Tuning a minibinder against UreE

How does a small helical protein grip a surface where oily patches lie right beside charged groups? Nonpolar side chains need a close fit, while polar groups that lose their water need new partners. That is the problem posed by this site on the urease accessory protein UreE from Weeksellaceae.

The target sequence, possibly one domain of the protein: MENQLVIIDEIQSKTEEVENILDQLTIEWFEIRKQKITRKTTAGLTLELRLQTKNEWQNGDRLFHENKLIALVYIKPCLCIQFSAKSKSDAADFCYFVGNRHLPIYWKNDDDNQLLLPYDGRMYEQLLTRYQDKIQLVEAQLISEFLLKNLVKN

The starting minibinder, 67 residues long: QSLSEESFKLLKEFFEQGKYEKLEKEFKKLKKEVEKEYGDFDEFFKKNFDYYGLLQFFTFVKAFNNQ

Predicted structure:
């Protein structure tokens, strides 16, 4: 009974309203394109999710079973390399350098002076050497909404 | 210096000067030249890793102008 599988049959995007449900299904930032996920929620409920018609799991996605809200998708914060640009020229140089290493770049929230990428030890050492005090390690949520290439749809 | 670095320096100079329309025109010109010689712009970048930085720079410029 306590190990019962609940099959999610409907997914809705997050809303601005406060949800009464506190249960969360946690995924990693790199799992957002997984077609099928079977995982325990924070409260211990085992869920099966499928993308259905969506392209990606999004933070705050509302998971339903028989018209009942069961849980919210939560994208786990991870260790990130943060670049704090002192000018738009700095940011441009950073994007060129990191882009040549085929790493994703995220815009940190609405702060246009700060960029993020997921931690990689080799990249961290190279970036620290090149950019020094502009580089910092932080815990942050990597949300595809802020992925640089998703902000420009051309 | 490589062609990618020469292109980046030119486009970055336009970006620093606020010449965003000129920057976009020059990038589109590069894209057309690549497509004429190699057929597909995205396939060119997949085969020529040195140009991914240029693509990401241009993406940043477009995102910056939209924010």
């Amino acid at each position: 009974m306590e190990n019962q599988l609940v099959i999610i049959d409907e997914i809705q995007s997050k809303t601005e309203e406060v949800e009464n449900i506190l249960d969360q299904l946690t995924i990693e930032w790199f799992e957002i394109r997984k077609q099928k996920i079977t995982r325990k929620t924070t409260a211990g409920l085992t869920l099966e999710l499928r993308l259905q018609t969506k392209n990606e799991w999004q933070n705050g996605d509302r998971l339903f079973h028989e018209n009942k809200l069961i849980a919210l998708v939560y994208i786990k914060p991870c260790l990130c390399i943060q670049f704090s640009a002192k000018s738009k020229s700095d940011a441009a140089d950073f994007c060129y350098f990191v882009g040549n290493r085929h790493l994703p770049i995220y815009w940190k929230n609405d702060d246009d002076n700060q960029l993020l990428l997921p931690y990689d030890g080799r990249m961290y050492e190279q970036l620290l050497t090149r950019y020094q005090d502009k580089i910092q390690l932080v815990e942050a949520q990597l949300i595809s909404e802020f992925l640089l290439k998703n902000l420009v749809k051309n | 210096q490589s062609l990618s670095e020469e292109s980046f320096k030119l486009l970055k100079e336009f970006f620093e000067q606020g010449k965003y329309e000129k920057l976009e025109k020059e990038f589109k010109k590069l894209k057309k030249e690549v497509e004429k010689e190699y057929g597909d712009f995205d396939e060119f970048f997949k085969k020529n890793f040195d140009y991914y930085g240029l693509l990401q720079f241009f993406t940043f410029v477009k995102a910056f102008n939209n924010q």

Every structure and binding outcome here is computed, not measured. Each mutant is compared with the parent, meaning the best design so far. Mutations are always in the binder, and all residues numbered 88 or higher belong to the target.

Q: F15, in the binder's helix 1, lies against the target's K88 and A92, and its backbone hydrogen bonds to K88. Does F15W gain or lose predicted affinity?

A: It gains predicted affinity and becomes the parent. W15 gives up A92, keeps the K88 contacts and adds a hydrogen bond to the K88 backbone, while binder F60 reaches L115. The likely advantage is tryptophan's ring NH, a donor that phenylalanine lacks.

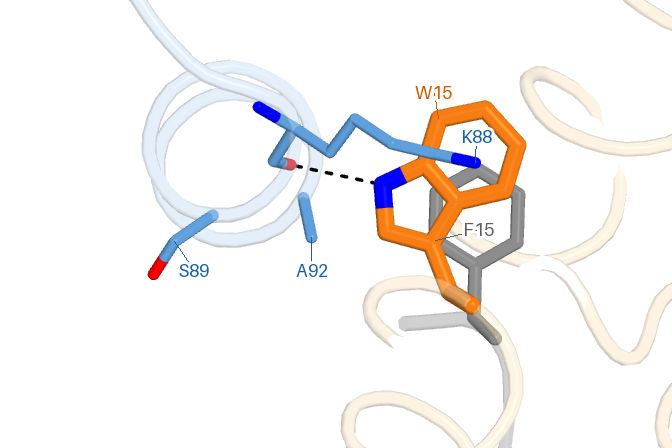
F15W, with the old side chain in gray, the new one in orange and target residues K88, S89 and A92 in blue. Each close-up shows one of several predicted models, with close polar atoms joined by dashes; only those that persist from model to model count as bonds in the text.

Q: A63, in helix 4, rests on the target's W107 and L151. What is the expected outcome of A63I?

A: Binding is likely impaired, so the parent stays. I63 reaches L148 and V152 as well, but binder F64 loses W107. In this parent, the extra bulk may nudge the helix out of position.

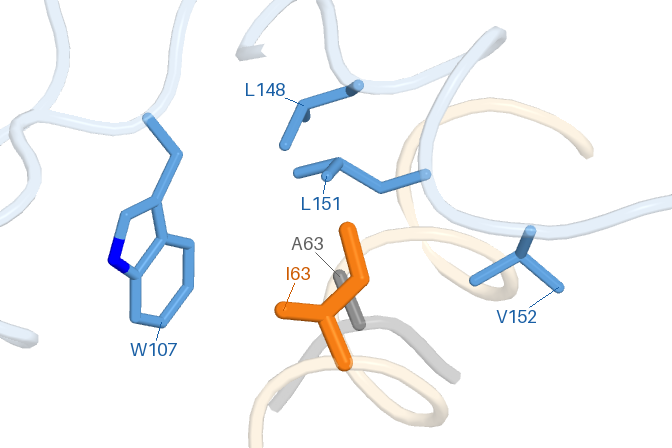
A63I beside target residues W107, L148, L151 and V152.

Q: In helix 4, the G53 backbone hydrogen bonds to the target's N100, and F57 sits on A92. Does G53S + F57I reduce predicted affinity?

A: Yes, predicted affinity falls sharply, and the mutant cannot be placed reliably on the target. Serine may crowd a tight spot, or isoleucine may replace the ring poorly, but the pair does not separate these effects.

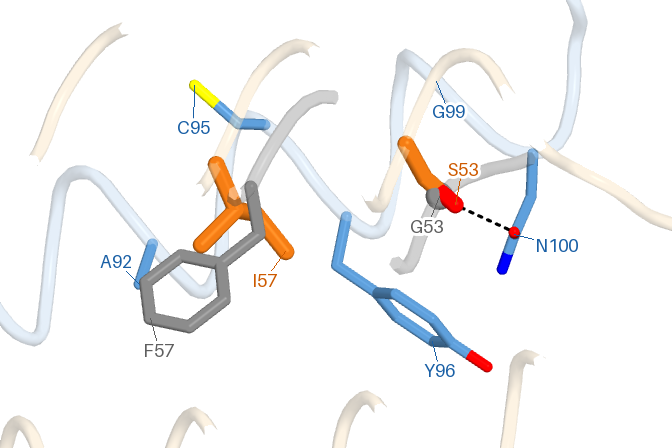
G53S + F57I with target residues A92, C95, Y96, G99 and N100.

Q: F45, in helix 3, has no consistent target contact, while T59, in helix 4, touches L148 and V152. Is F45T + T59L a predicted gain in affinity?

A: Yes, modelled affinity improves, and both mutations are carried forward. T45 grazes H102, L59 lies against K149 and V152, and the G53 hydrogen bond to N100 disappears. Leucine plausibly suits this largely nonpolar patch, though neither mutation can be credited alone.

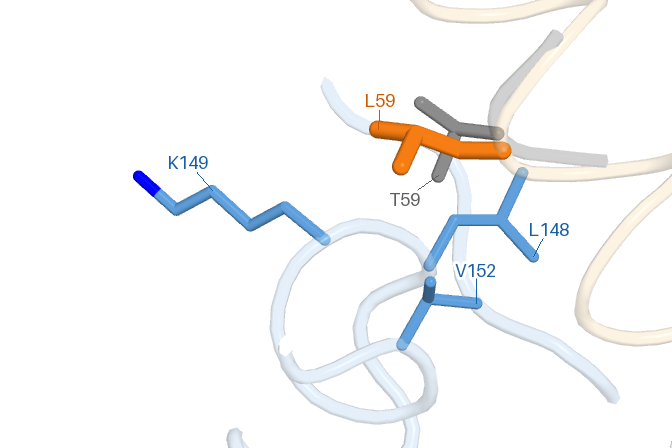
T59L against target residues L148, K149 and V152.

Q: In the parent, S4 in helix 1 only brushes the target's Y96. Is S4L predicted to gain or lose affinity?

A: Neither. Predicted affinity is about the same, and the parent stays. Leucine also just brushes Y96, probably too lightly to matter. The G53 hydrogen bond to N100 returns without evident benefit.

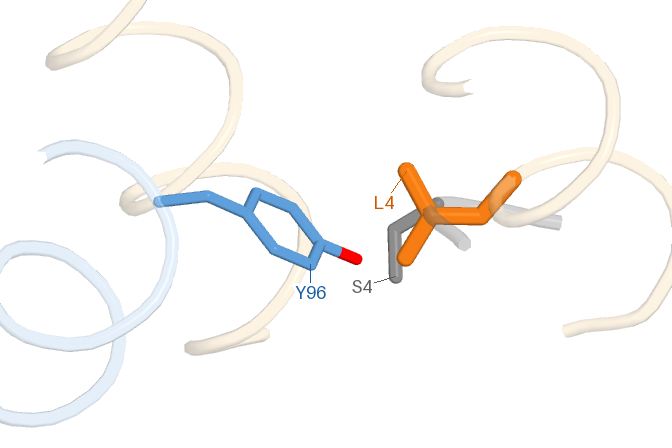
S4L near target residue Y96.

Q: Next door, E5 also makes only glancing contact with Y96. How is E5V expected to compare with the parent?

A: Binding is likely comparable, and the mutation is not kept. Valine engages Y96 no better, which suggests that this end of helix 1 lies at the fringe of the interface.

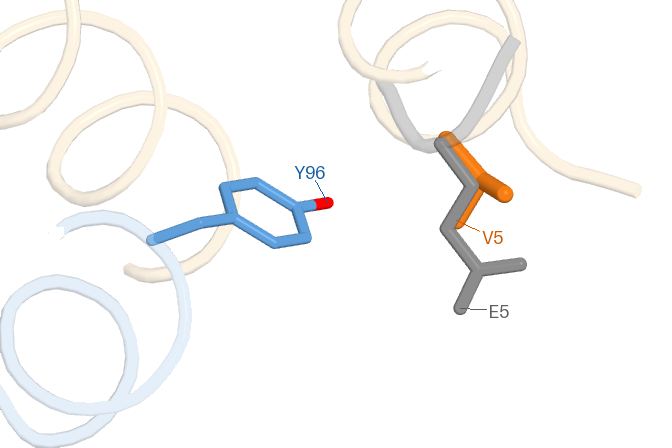
E5V near target residue Y96.

Q: While E5 skims the target's Y96, L54 in helix 4 presses against it. Does E5M + L54K lower modelled affinity?

A: Yes, modelled affinity drops steeply, and no trustworthy bound structure emerges. Since position 5 tolerates valine, suspicion falls on L54K, which puts a charge where a nonpolar side chain meets an aromatic ring. Methionine could still contribute.

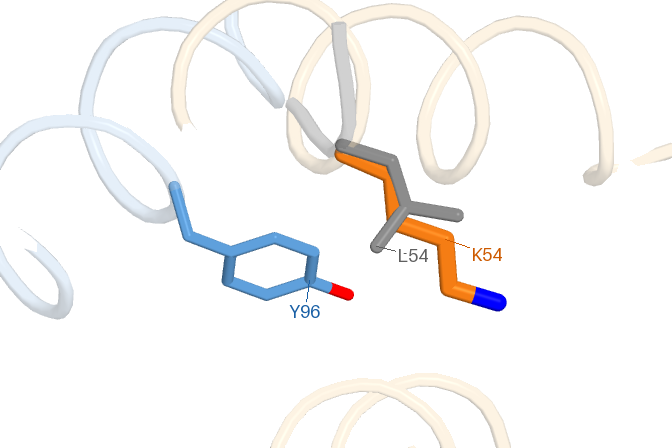
L54K beside target residue Y96.

Q: F8, in helix 1, covers the target's A92 and Y96, and F49, in helix 4, covers N100 and H102. Is F8I + F49D expected to raise affinity?

A: No, it greatly reduces predicted affinity and leaves the binder's placement uncertain. Removing both aromatic rings probably costs too much packing, though the share of each is unknown.

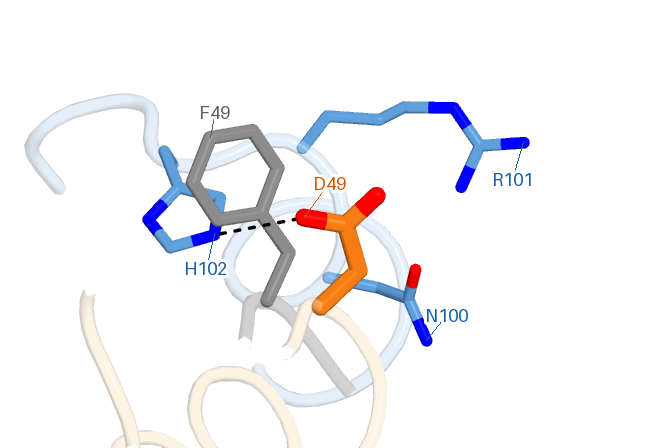
F49D with target residues N100, R101 and H102.

Q: F49 lies on the target's N100 and H102. Does F49L, on its own, gain or lose predicted affinity?

A: It loses predicted affinity. Leucine touches the same residues, so the contacts alone do not explain this. A flat aromatic ring may simply fit against histidine better than a branched chain does.

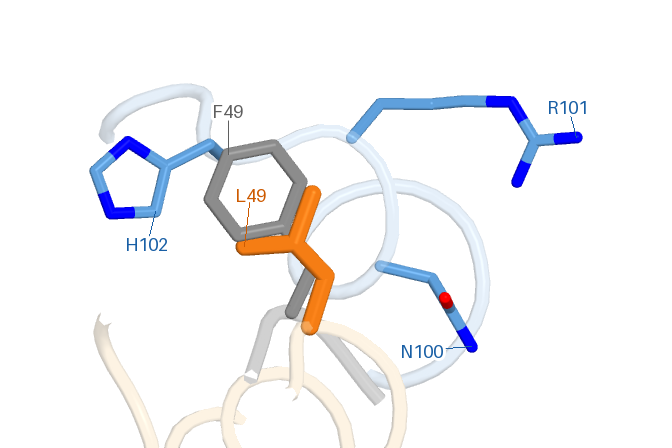
F49L with target residues N100, R101 and H102.

Q: F8 contacts A92 and Y96, while F60, in helix 4, nestles among the target's A91, C95, W107 and L115. What is expected of F8L + F60I?

A: Binding is likely much impaired. L8 keeps only Y96, and I60 trades A91 and L115 for A92 and L148. Binder Q56 and F64 pick up contacts, but K12 loses its hold on S89 and A92. The smaller side chains may let the helices settle into a poorer fit.

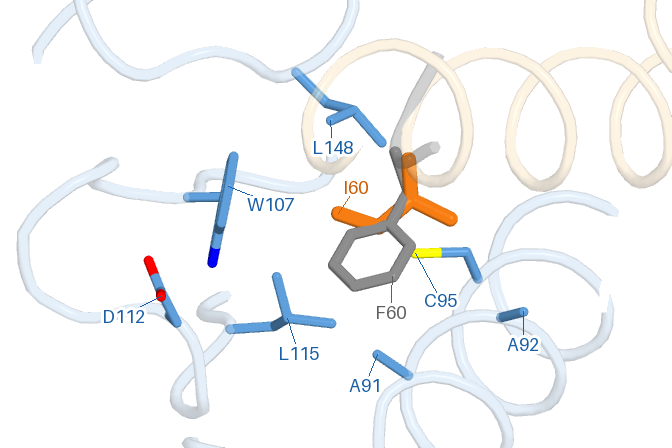
F60I among target residues including A91, A92, C95, W107, L115 and L148.

Q: K12, in helix 1, lies along the target's S89 and A92, hydrogen bonds to S89 and forms a salt bridge with D93. Does K12R reduce computed affinity?

A: Yes, computed affinity decreases. Arginine keeps the positive charge but retains only the A92 contact. Its longer, broader side chain apparently misses the geometry that lets lysine serve S89 and D93 together.

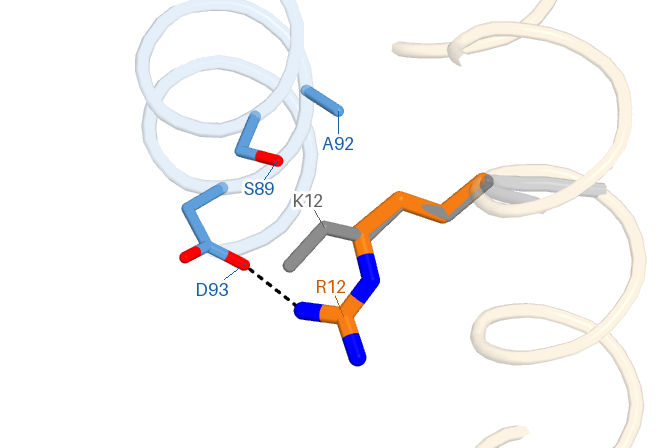
K12R with target residues S89, A92 and D93.

Q: E5 hardly reaches the target's Y96, and F57 rests on A92. Is E5Y + F57I a predicted gain in affinity?

A: No, predicted affinity is far lower. Y5 remains marginal, and I57 touches A92 and Y96. In helix 1, F8 moves from A92 to D93, K12 loses its hydrogen bond to S89, and W15 gains packing but loses the bond from its own backbone to K88. F57I is the likelier cause of this rearrangement, though it is not isolated.

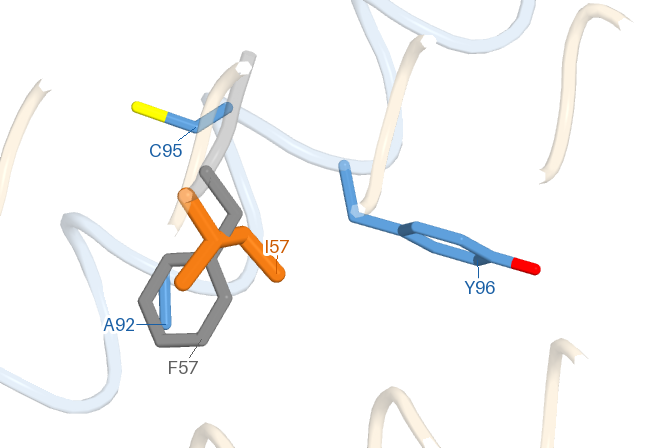
F57I facing target residues A92, C95 and Y96.

Q: In helix 4, D50 grazes the target's Y96 and N100, and F64 leans on W107. Does D50E + F64K gain or lose modelled affinity?

A: It gains modelled affinity and becomes the parent. E50 stays peripheral, while K64 keeps W107 and adds a salt bridge with D110 and a hydrogen bond to N113. Lysine's nonpolar stem and charged tip seem well matched to this mixed patch, although E50 may also help.

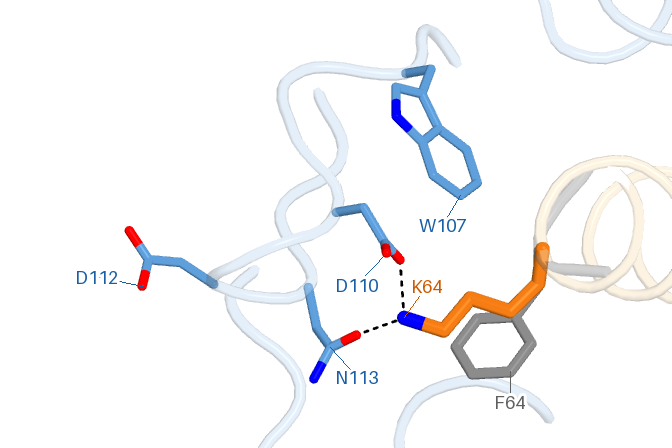
F64K with target residues W107, D110, D112 and N113.

Q: W15 lies against the target's K88 and hydrogen bonds with it through ring and backbone. Does the reversion W15F reduce predicted affinity?

A: Yes, predicted affinity decreases greatly. Phenylalanine touches K88 and regains A92, but the hydrogen bonds are gone. This supports the idea that tryptophan's value here is partly polar.

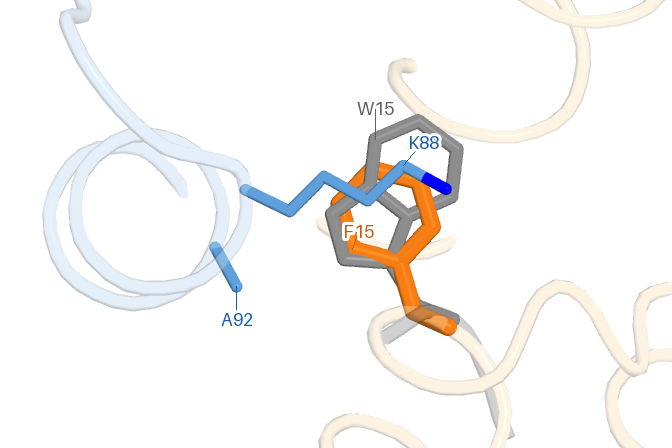
W15F beside target residues K88 and A92.

Q: F57 sits over the target's A92. What is the expected outcome of F57V alone?

A: Binding is likely impaired. Valine touches A92, C95 and Y96, and binder F8, E50 and Q56 gain contacts. However, K12 loses its polar links to S89 and D93, and the W15 backbone lets go of K88. The ring at 57 may help position helix 1.

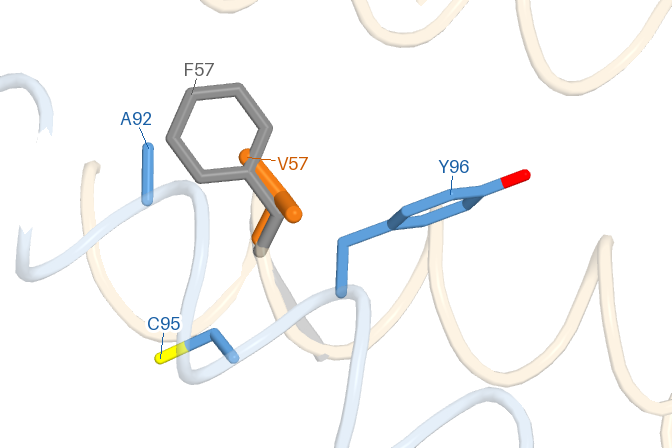
F57V facing target residues A92, C95 and Y96.

Q: E16, in helix 1, hydrogen bonds to the target's S89, and Q67, on the binder's tail, touches D110. Is E16N + Q67E expected to improve affinity?

A: No, it reduces predicted affinity. The shorter N16 only skims K88 and S89, and E67 puts a negative charge near the negative D110. The lost bond, the repulsion or both could be responsible.

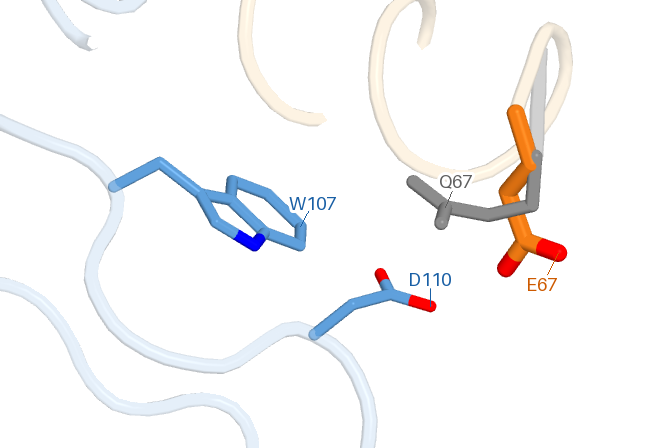
Q67E near target residues W107 and D110.

Q: K12 engages the target's S89, A92 and D93, while F49 covers N100 and H102. Does K12A + F49D gain or lose computed affinity?

A: It loses a great deal of computed affinity. A12 scarcely reaches A92, and the E16 hydrogen bond shifts to the S89 backbone. D49 keeps its neighbors and hydrogen bonds to H102, but this apparently cannot repay the loss of the lysine and the ring.

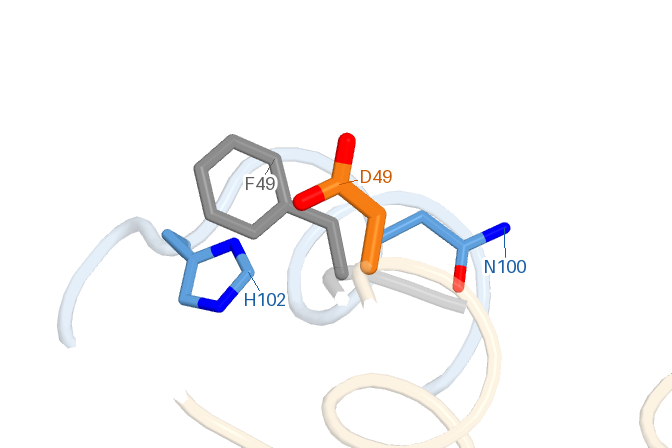
F49D beside target residues N100 and H102.

Q: W15 holds the target's K88, and F49 meets N100 and H102. How is W15F + F49D expected to fare?

A: Binding is likely far weaker. F15 touches K88 and A92 without hydrogen bonding, while D49 again bonds to H102. W15F alone already causes a large predicted loss, so this says little about aspartate itself.

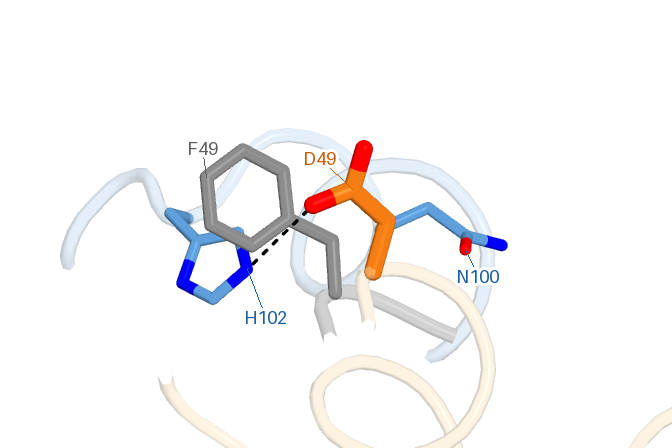
F49D with target residues N100 and H102.

Q: F57 contacts the target's A92, and A63 contacts W107 and L151. Does F57V + A63I reduce predicted affinity?

A: No, predicted affinity seems steady, although each mutation was unfavorable alone. The parent stays. V57 adds C95 and Y96, and I63 adds L148 and V152. K12 loses its salt bridge, but the K12 and W15 hydrogen bonds lost with F57V alone survive. Shrinking one side chain may let helix 4 accommodate growth in the other, though A63I alone was tested in an earlier parent.

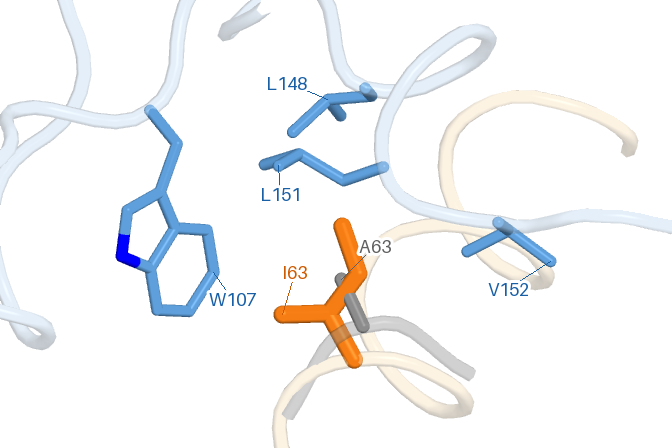
A63I among target residues W107, L148, L151 and V152.

The best design carries F15W + F45T + D50E + T59L + F64K. It is predicted to bind far better than the start, with a confidently modelled interface.

Its sequence: QSLSEESFKLLKEFWEQGKYEKLEKEFKKLKKEVEKEYGDFDEFTKKNFEYYGLLQFFLFVKAKNNQ

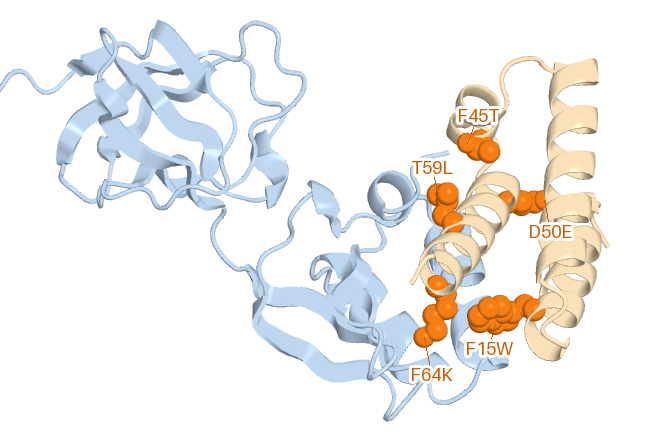
The final complex, with the target in pale blue, the binder in pale orange and side chains that differ from the start as orange spheres.

What does this target want from a binder? The predictions favor a nonpolar, largely aromatic center: binder F8, L54 and F57 over the target's A92 and Y96, F60 among A91, C95, W107 and L115, and F49 against N100 and H102. Alongside, L59 and A63 cover the stretch from L148 to V152. The evidence for F8, L54, L59 and F60 comes only from paired mutations.

Around that center, the predictions favor polar groups with the right reach: tryptophan at 15 for the K88 backbone, lysine at 12 for S89 and D93, and probably glutamate at 16 for S89 and lysine at 64 for D110 and N113. Positions 4 and 5 seem to offer little.

They disfavor arginine at 12, shrinking the central rings or enlarging A63 without a compensating change, and probably a charge at 54 or an acid beside D110. Touching more target residues is no guarantee of better predicted binding, especially when it costs the hydrogen bonds that anchor helix 1.